Tuning a nanobody against an AraC-type domain

The target is a bacterial protein containing an AraC-type arabinose-binding/dimerisation domain. Its site combines strands with neighbouring loops, offering exposed backbone, a hydrophobic patch and several charged side chains. The binder is a nanobody of 123 residues.

Target sequence: MKVIDTKSQIAFTSEAKNSFIIFDSDQARLAMFCSEAGQGVKKCRSNSRVIMTVLEGKGIFLTDDKEVEGGPGSIIIWEPGESHGYIAKTRLVFVATIAPRP

Starting nanobody: QVQLQESGGGLVQPGGSLRLSCAASGFTFSDYTMYWVRQAPEKGLEWVSTIFGDDGSAYYKDSVKGRFTVSRDNAKNTLYLQMNSLKPEDAAQYYCAKDNDDGYGPGYSEESRGQGTQVTVSS

Predicted complex (target, then binder):
């Protein structure tokens, strides 16, 4: 069993979103993402399922032709092969779960 | 060398319009997400808008959505910001910024943006 306190992991940078792996295995990878307003990740694709769980702030979460606003408690789930990305609207913190590891 | 040069700022009355331009050189403009950010006196840098290089999708800070339109001309390596229905709170130095190679977001350092163009809204 492993326990990770996400609040102690929060860190931002001025140049770009800050992301780092907090758990990594063949079955799943978890990464923290911390973004100031306007920072984000352009749309890309993965053969894995991507799940983003918002802890703090607000963001726009993207697919090919759709976008959804999410805030604390939002869980955004992409299908394998679906385009995914985001833009922070405010200071934003979420955990990305990628299953299986890409 | 990445170079960004903003222009088109000026003095305008509330409700007026301005069109800002950003001339880019030293990189393959169409490959990069571009941003507008602004700085009012005694305030930090504030994100205004984002436009993707690949599909041209545009995103805005809530307070400017519906009033501002970001666009790009990849053949001319130029980024634009059409600002309509200007308000006193929009008065600021406006900068364009290039996305980082490794991460997506406006760099808030001076190295990732131009020198800016001043927008003044007088009542």
């Amino acid at each position: 069993m492993k326990v990770i306190d996400t609040k102690s992991q929060i860190a931002f940078t001025s140049e770009a979103k800050n992301s780092f792996i907090i758990f990594d295995s063949d079955q799943a990878r978890l990464a923290m993402f911390c973004s100031e307003a306007g920072q984000g990740v352009k749309k890309c694709r993965s053969n894995s399922r991507v799940i983003m769980t918002v802890l703090e702030g607000k963001g726009i979460f993207l697919t090919d032709d759709k976008e959804v606003e999410g805030g604390p408690g939002s869980i955004i789930i992409w299908e394998p092969g679906e385009s995914h990305g985001y833009i922070a609207k405010t200071r934003l913190v979420f955990v990305a779960t990628i299953a299986p590891r890409p | 060398q990445v170079q960004l040069q903003e222009s088109g700022g000026g003095l305008v009355q509330p409700g007026g319009s301005l069109r800002l331009s950003c001339a880019a050189s030293g990189f393959t403009f169409s490959d990069y997400t571009m941003y507008w950010v602004r700085q009012a006196p005694e305030k930090g840098l504030e994100w205004v808008s984002t436009i993707f290089g690949d599909d041209g999708s545009a995103y805005y800070k809530d307070s400017v959505k519906g009033r501002f339109t970001v666009s790009r001309d990849n053949a001319k390596n130029t980024l634009y910001l059409q600002m309509n229905s200007l308000k006193p709170e929009d008065a600021a130095q406006y900068y364009c910024a290039k996305d980082n190679d490794d991460g997506y977001g406006p760099g808030y350092s001076e190295e990732s943006r131009g020198q800016g163009t001043q927008v003044t809204v007088s009542s």

All structures and outcomes here are computed predictions, not measurements. Numbering runs sequentially along each chain, without an antibody scheme, and every mutation is in the binder.

At the start, the binder's CDR3 loop lies along target residues 37 to 42 and reaches target S14 and E15. CDR2 covers the target's hydrophobic I60, L62 and I87. In the binder's framework, W47 rests against target A37, G38 and K89, and D62 forms a salt bridge with that lysine.

1. What does P106E do in CDR3? The variant ranks lower than the starting design. Proline sits against target G38 and Q39, whereas with glutamate the nanobody cannot be placed reliably. A charge may be hard to accommodate so near the target's backbone. The starting design remains the current lead.

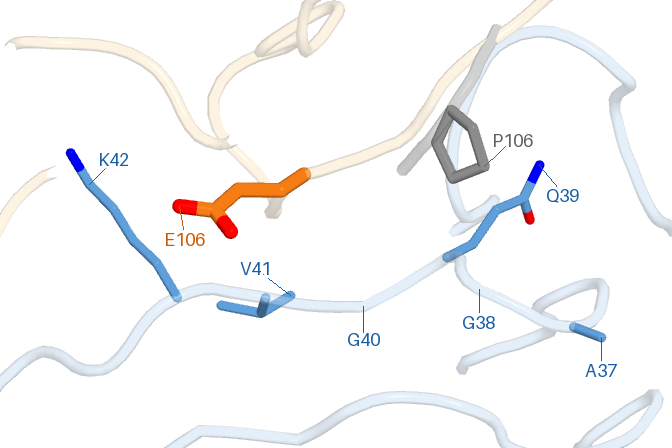
P106E, overlaid on the earlier pose near target G38, Q39 and G40, with the old side chain gray, the new one orange and target residues blue. Here and below, any dashes link polar atoms that lie close in one sampled model; the text goes by what most predictions agree on, which may be fewer bonds.

2. How does P106Y fare at the same position? It ranks higher and becomes the current lead. Tyrosine lies along target Q39, G40, V41 and K42 and reaches I87, while its backbone hydrogen-bonds to that of G40. The pose shifts: binder Y104 moves its backbone bond from target G40 to K42, binder Y108 pairs with the backbone of target E15, and binder S109 also meets E15. The salt bridge from binder D55 to target K43 is lost, but the broad ring and added backbone pairing plausibly outweigh it.

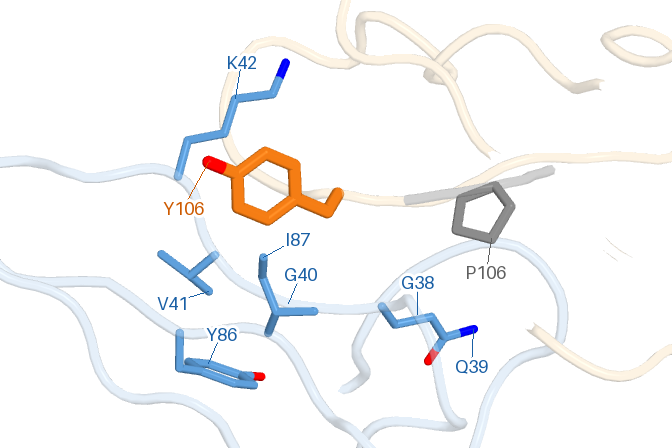
P106Y, with the old binder overlaid on the new pose, beside target Q39, G40, V41, K42 and I87.

3. What follows from Y106Q? This design ranks far lower than the current lead, and its position on the target is uncertain. Glutamine has the same backbone groups available for bonding to target G40, so the likely loss is the ring, whose flat surface a flexible polar chain cannot reproduce.

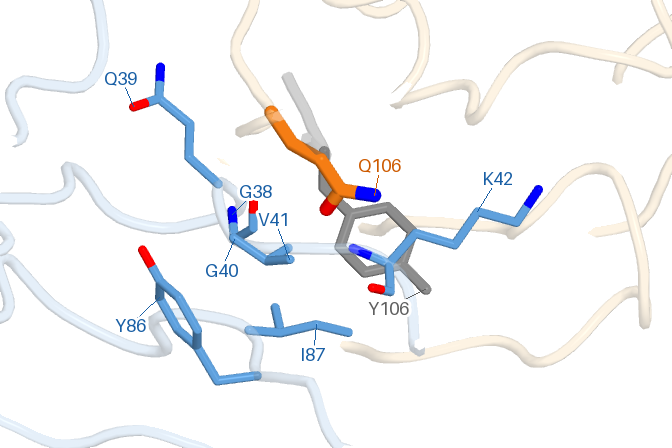
Y106Q beside target Q39, G40, V41, K42 and I87.

4. Over in CDR2, what is the effect of Y59N? The result ranks far lower. Binder Y59 covers target I60, L62 and I87 and both touches and hydrogen-bonds to target E67. The variant has no dependable pose; asparagine is probably too short and polar to cover this hydrophobic patch.

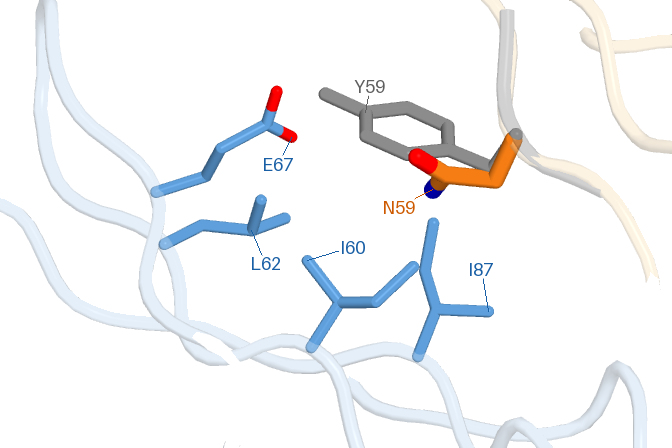
Y59N, overlaid on the earlier pose, with target I60, L62, E67 and I87.

5. Where does S109Y leave the design? It ranks far lower. The small serine fits against target E15, while tyrosine leaves the complex without a trustworthy arrangement. Crowding at this target loop is one possible cause.

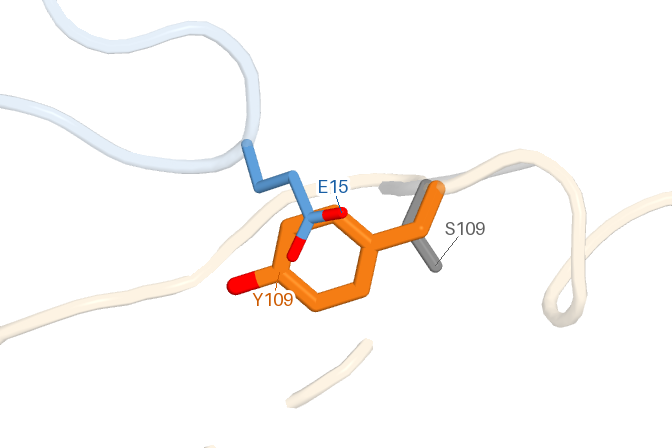
S109Y, overlaid on the earlier pose, next to target E15.

6. How do F52H, D101P, Y106F and G107L perform together? The combination ranks far lower, with no settled pose. In the current lead, binder F52 touches target I87, binder D101 has no steady partner, and binder G107 grazes target E15. Phenylalanine keeps the ring at 106 but drops its hydroxyl, and adding proline or replacing glycine could reshape CDR3. The blame cannot be assigned to any one mutation.

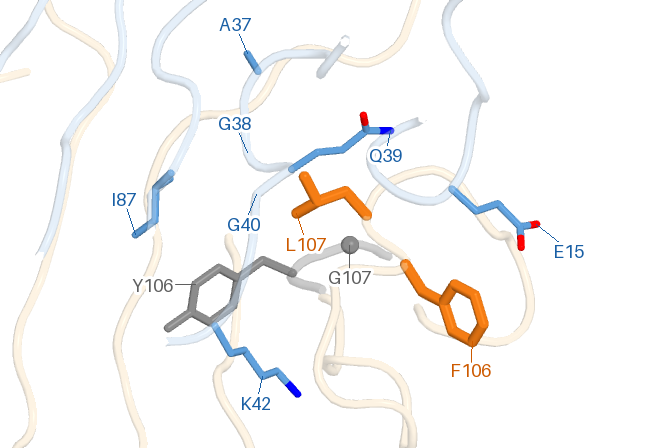
Y106F and G107L, overlaid on the earlier pose, near target E15, G38, G40, K42 and I87.

7. What about T50Y, F52Q, G107S and Y108N? This set also ranks far lower, and the nanobody's placement is unclear. It adds bulk at binder position 50, which lacks a steady contact, and removes the ring touching target I87. It also alters the pair of binder residues that skim and hydrogen-bond to target E15. Any of these could contribute.

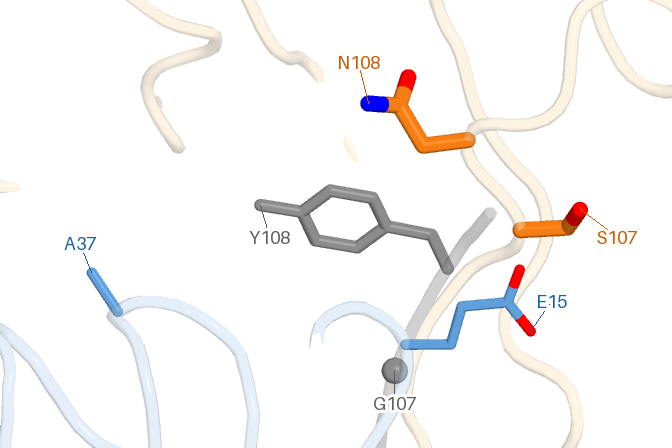
Y108N and G107S, overlaid on the earlier pose, near target E15 and A37.

8. How does Y106I compare with the current lead? It ranks far lower. The tyrosine's contacts along target Q39 to K42 give way to an unreliable pose. Hydrophobicity alone seems insufficient here, since branched isoleucine lacks the reach and flatness of a ring.

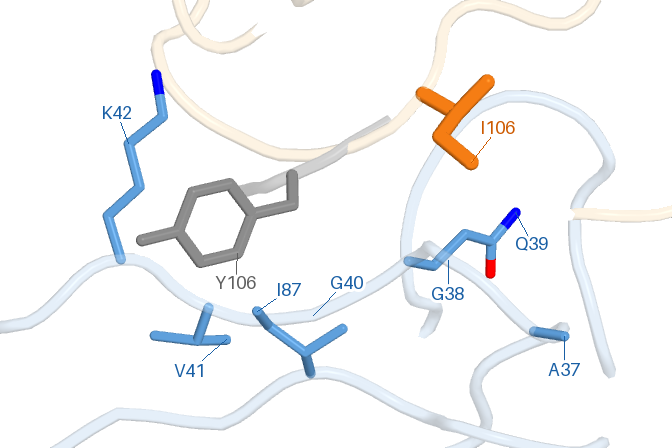
Y106I, overlaid on the earlier pose, beside target A37 to K42 and I87.

9. What comes of D99E, which keeps the negative charge? The variant ranks far lower. Binder D99 forms a salt bridge with target K42, yet glutamate yields no convincing complex. One extra methylene may misplace the charge or disturb the base of CDR3, so even a conservative mutation deserves testing.

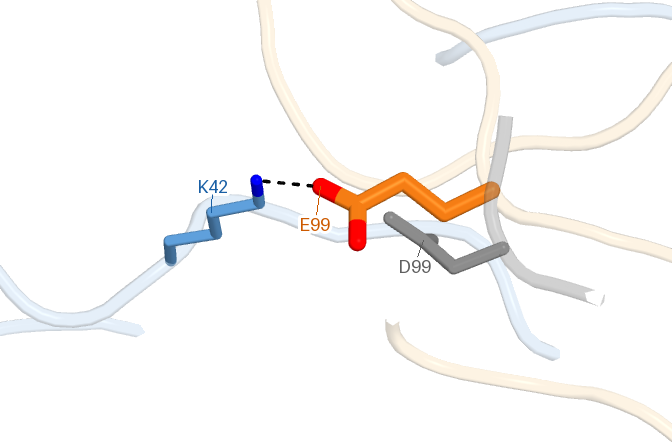
D99E next to target K42.

10. What happens with F52Y, G103D, G105T and Y108W? The design ranks about level with the current lead, and none of the mutations is kept. Binder Y52 meets target I87 as phenylalanine does, and binder D103 only brushes target K42. Binder T105 reaches target K17 and makes a backbone hydrogen bond to K42, while binder W108 keeps the bond to target E15 and adds contact with G38. Extra contacts do not guarantee a higher rank; gains and costs may cancel.

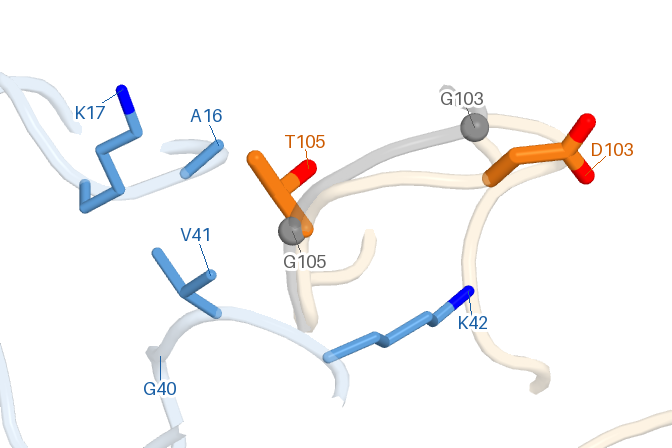
G105T and G103D near target A16, K17, G40, V41 and K42.

11. Does N100I change the ranking? It stays about the same, and the current lead stands. Asparagine hydrogen-bonds to the backbone of target E15, whereas isoleucine makes only glancing contact with target E15 and A16. That hydrogen bond appears dispensable.

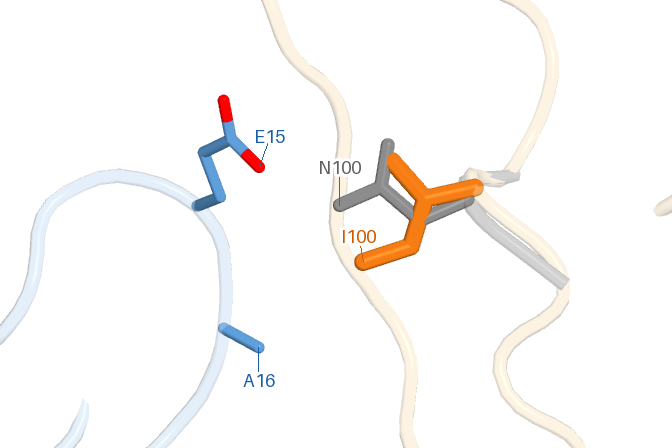
N100I beside target E15 and A16.

12. What does T50L bring to CDR2? The rank is essentially unchanged, so threonine stays. Leucine reaches target I87, where threonine has no steady contact, and binder Y35 now touches target G38 and hydrogen-bonds to its backbone. The contacts do not explain why this brings no gain.

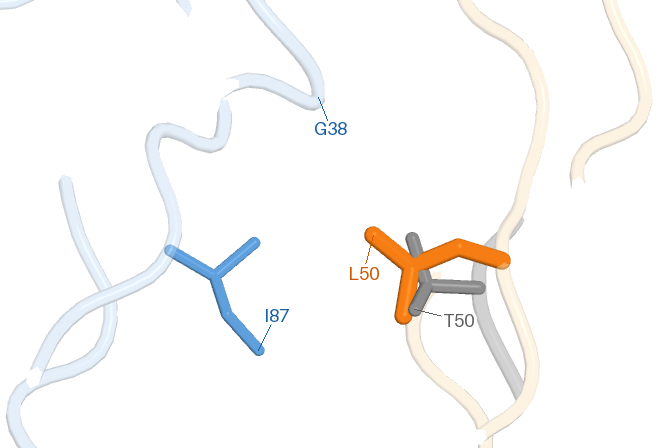
T50L with target G38 and I87.

13. How does Y108W do alone? It ranks higher and joins P106Y in the current lead. Tryptophan settles against target G38, although the tyrosine's backbone bond to target E15 is not seen in this model. Glycine leaves the target's backbone exposed, which may suit a broad indole ring. The result suggests that the accompanying mutations in trial 10 offset this benefit.

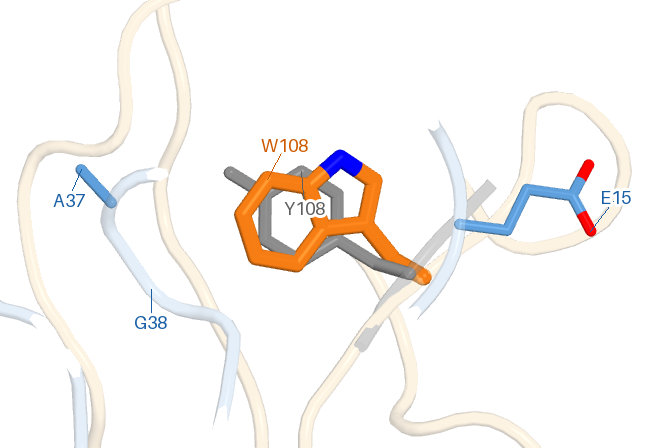
Y108W beside target E15, A37 and G38.

14. What is the outcome of Y59H, one ring for another? The design ranks far lower. Histidine retains the hydrogen bond to target E67 and contact with E67 and I87, but loses target I60. Together with Y59N, this suggests that the position needs tyrosine's hydrophobic reach, and that the hydrogen bond is not enough.

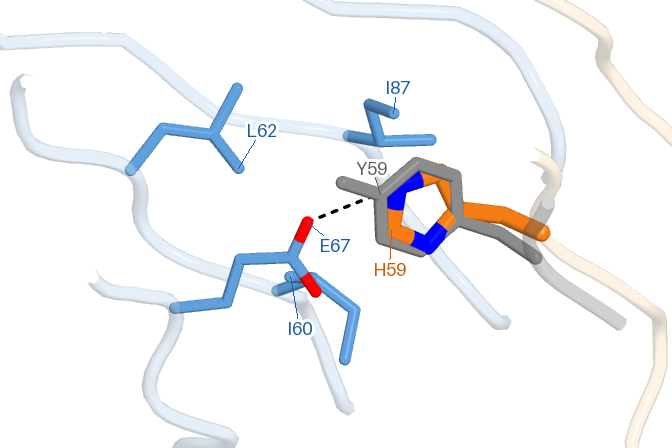
Y59H with target I60, L62, E67 and I87.

15. Where do Y59N, D99Y, Y104F and Y106H take the design? It ranks far lower and adopts a different pose. Binder N59 moves to target F23 and D24, and binder Y99 trades the salt bridge for target S19 and I21. Binder F104 lies among target residues including F33, M52 and Y86, while binder H106 meets target S46, H84 and I98. Positions 59, 99 and 106 are each sensitive alone, so changing them together probably removes the anchors of the earlier pose.

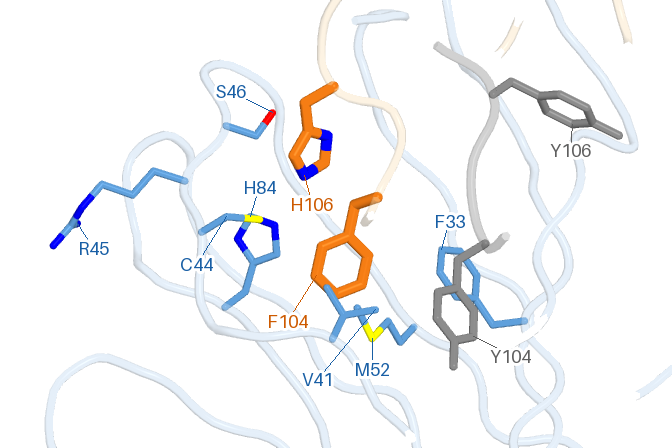
Y106H and Y104F, with the old binder overlaid on the new pose, near target F33, V41, C44, S46, M52 and H84.

16. What results from F52L, N100I, Y104G and G105T? This design ranks higher and becomes the current lead. Binder L52 gives up contact with target I87, and binder I100 exchanges a hydrogen bond for a light touch on target E15 and A16. Binder G104 keeps the backbone bond to target K42, which evidently needs no ring. Binder T105 rests on target K17, whereas glycine only skims target G40 to K42. That contact may help, but it also appears in trial 10, and no single mutation can take the credit.

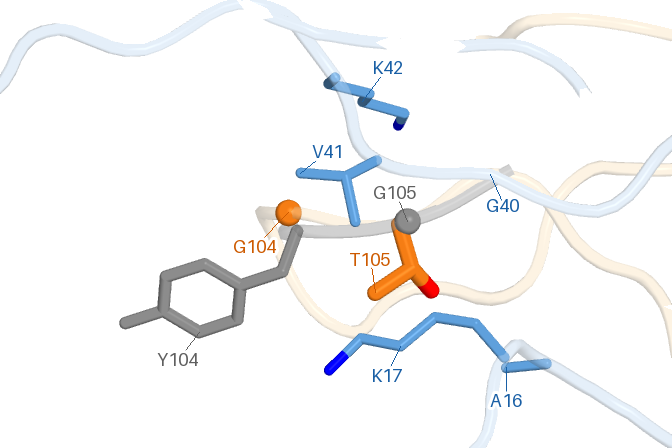
G105T and Y104G near target A16, K17, G40, V41 and K42.

The best design overall comes from trial 16 and carries F52L, N100I, Y104G, G105T, P106Y and Y108W. It ranks far higher than the start, and its interface is predicted with confidence.

Final nanobody: QVQLQESGGGLVQPGGSLRLSCAASGFTFSDYTMYWVRQAPEKGLEWVSTILGDDGSAYYKDSVKGRFTVSRDNAKNTLYLQMNSLKPEDAAQYYCAKDIDDGGTYGWSEESRGQGTQVTVSS

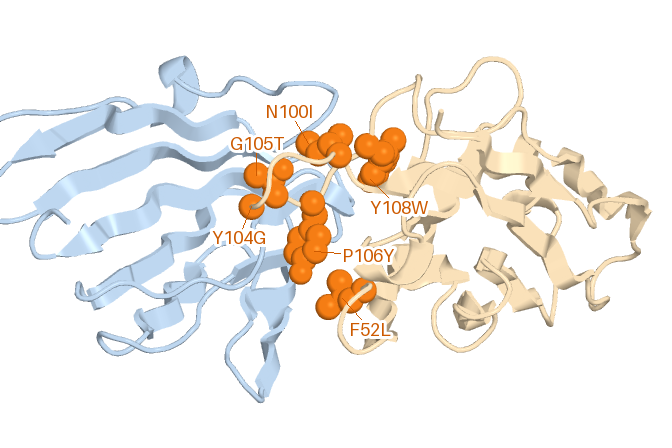
The whole final complex, with the target pale blue, the binder pale orange and side chains that differ from the start as orange spheres.

For this target, the predictions favor large aromatic side chains at particular places. Binder Y106 covers the target strand from Q39 to K42 and reaches I87, and binder W108 lies over target G38. Binder Y59 spans target I60, L62 and I87 while hydrogen-bonding to E67. Aspartate is favored at binder position 99, opposite target K42, and serine over bulky tyrosine at 109, beside target E15.

Backbone pairing also holds CDR3 in the model, linking binder positions 104, 106 and 108 to target K42, G40 and E15 respectively. Binder W47 lies against target A37, G38 and K89, and binder D62 forms salt bridges with target K58 and K89, though neither is tested by mutation. Binder positions 50, 52, 100, 104 and 105 accept at least some substitutions.

The predictions argue against glutamate, glutamine or isoleucine at binder position 106, smaller polar residues at 59, a longer acid at 99 and a large ring at 109. They favor keeping these anchors intact over simply adding contacts elsewhere.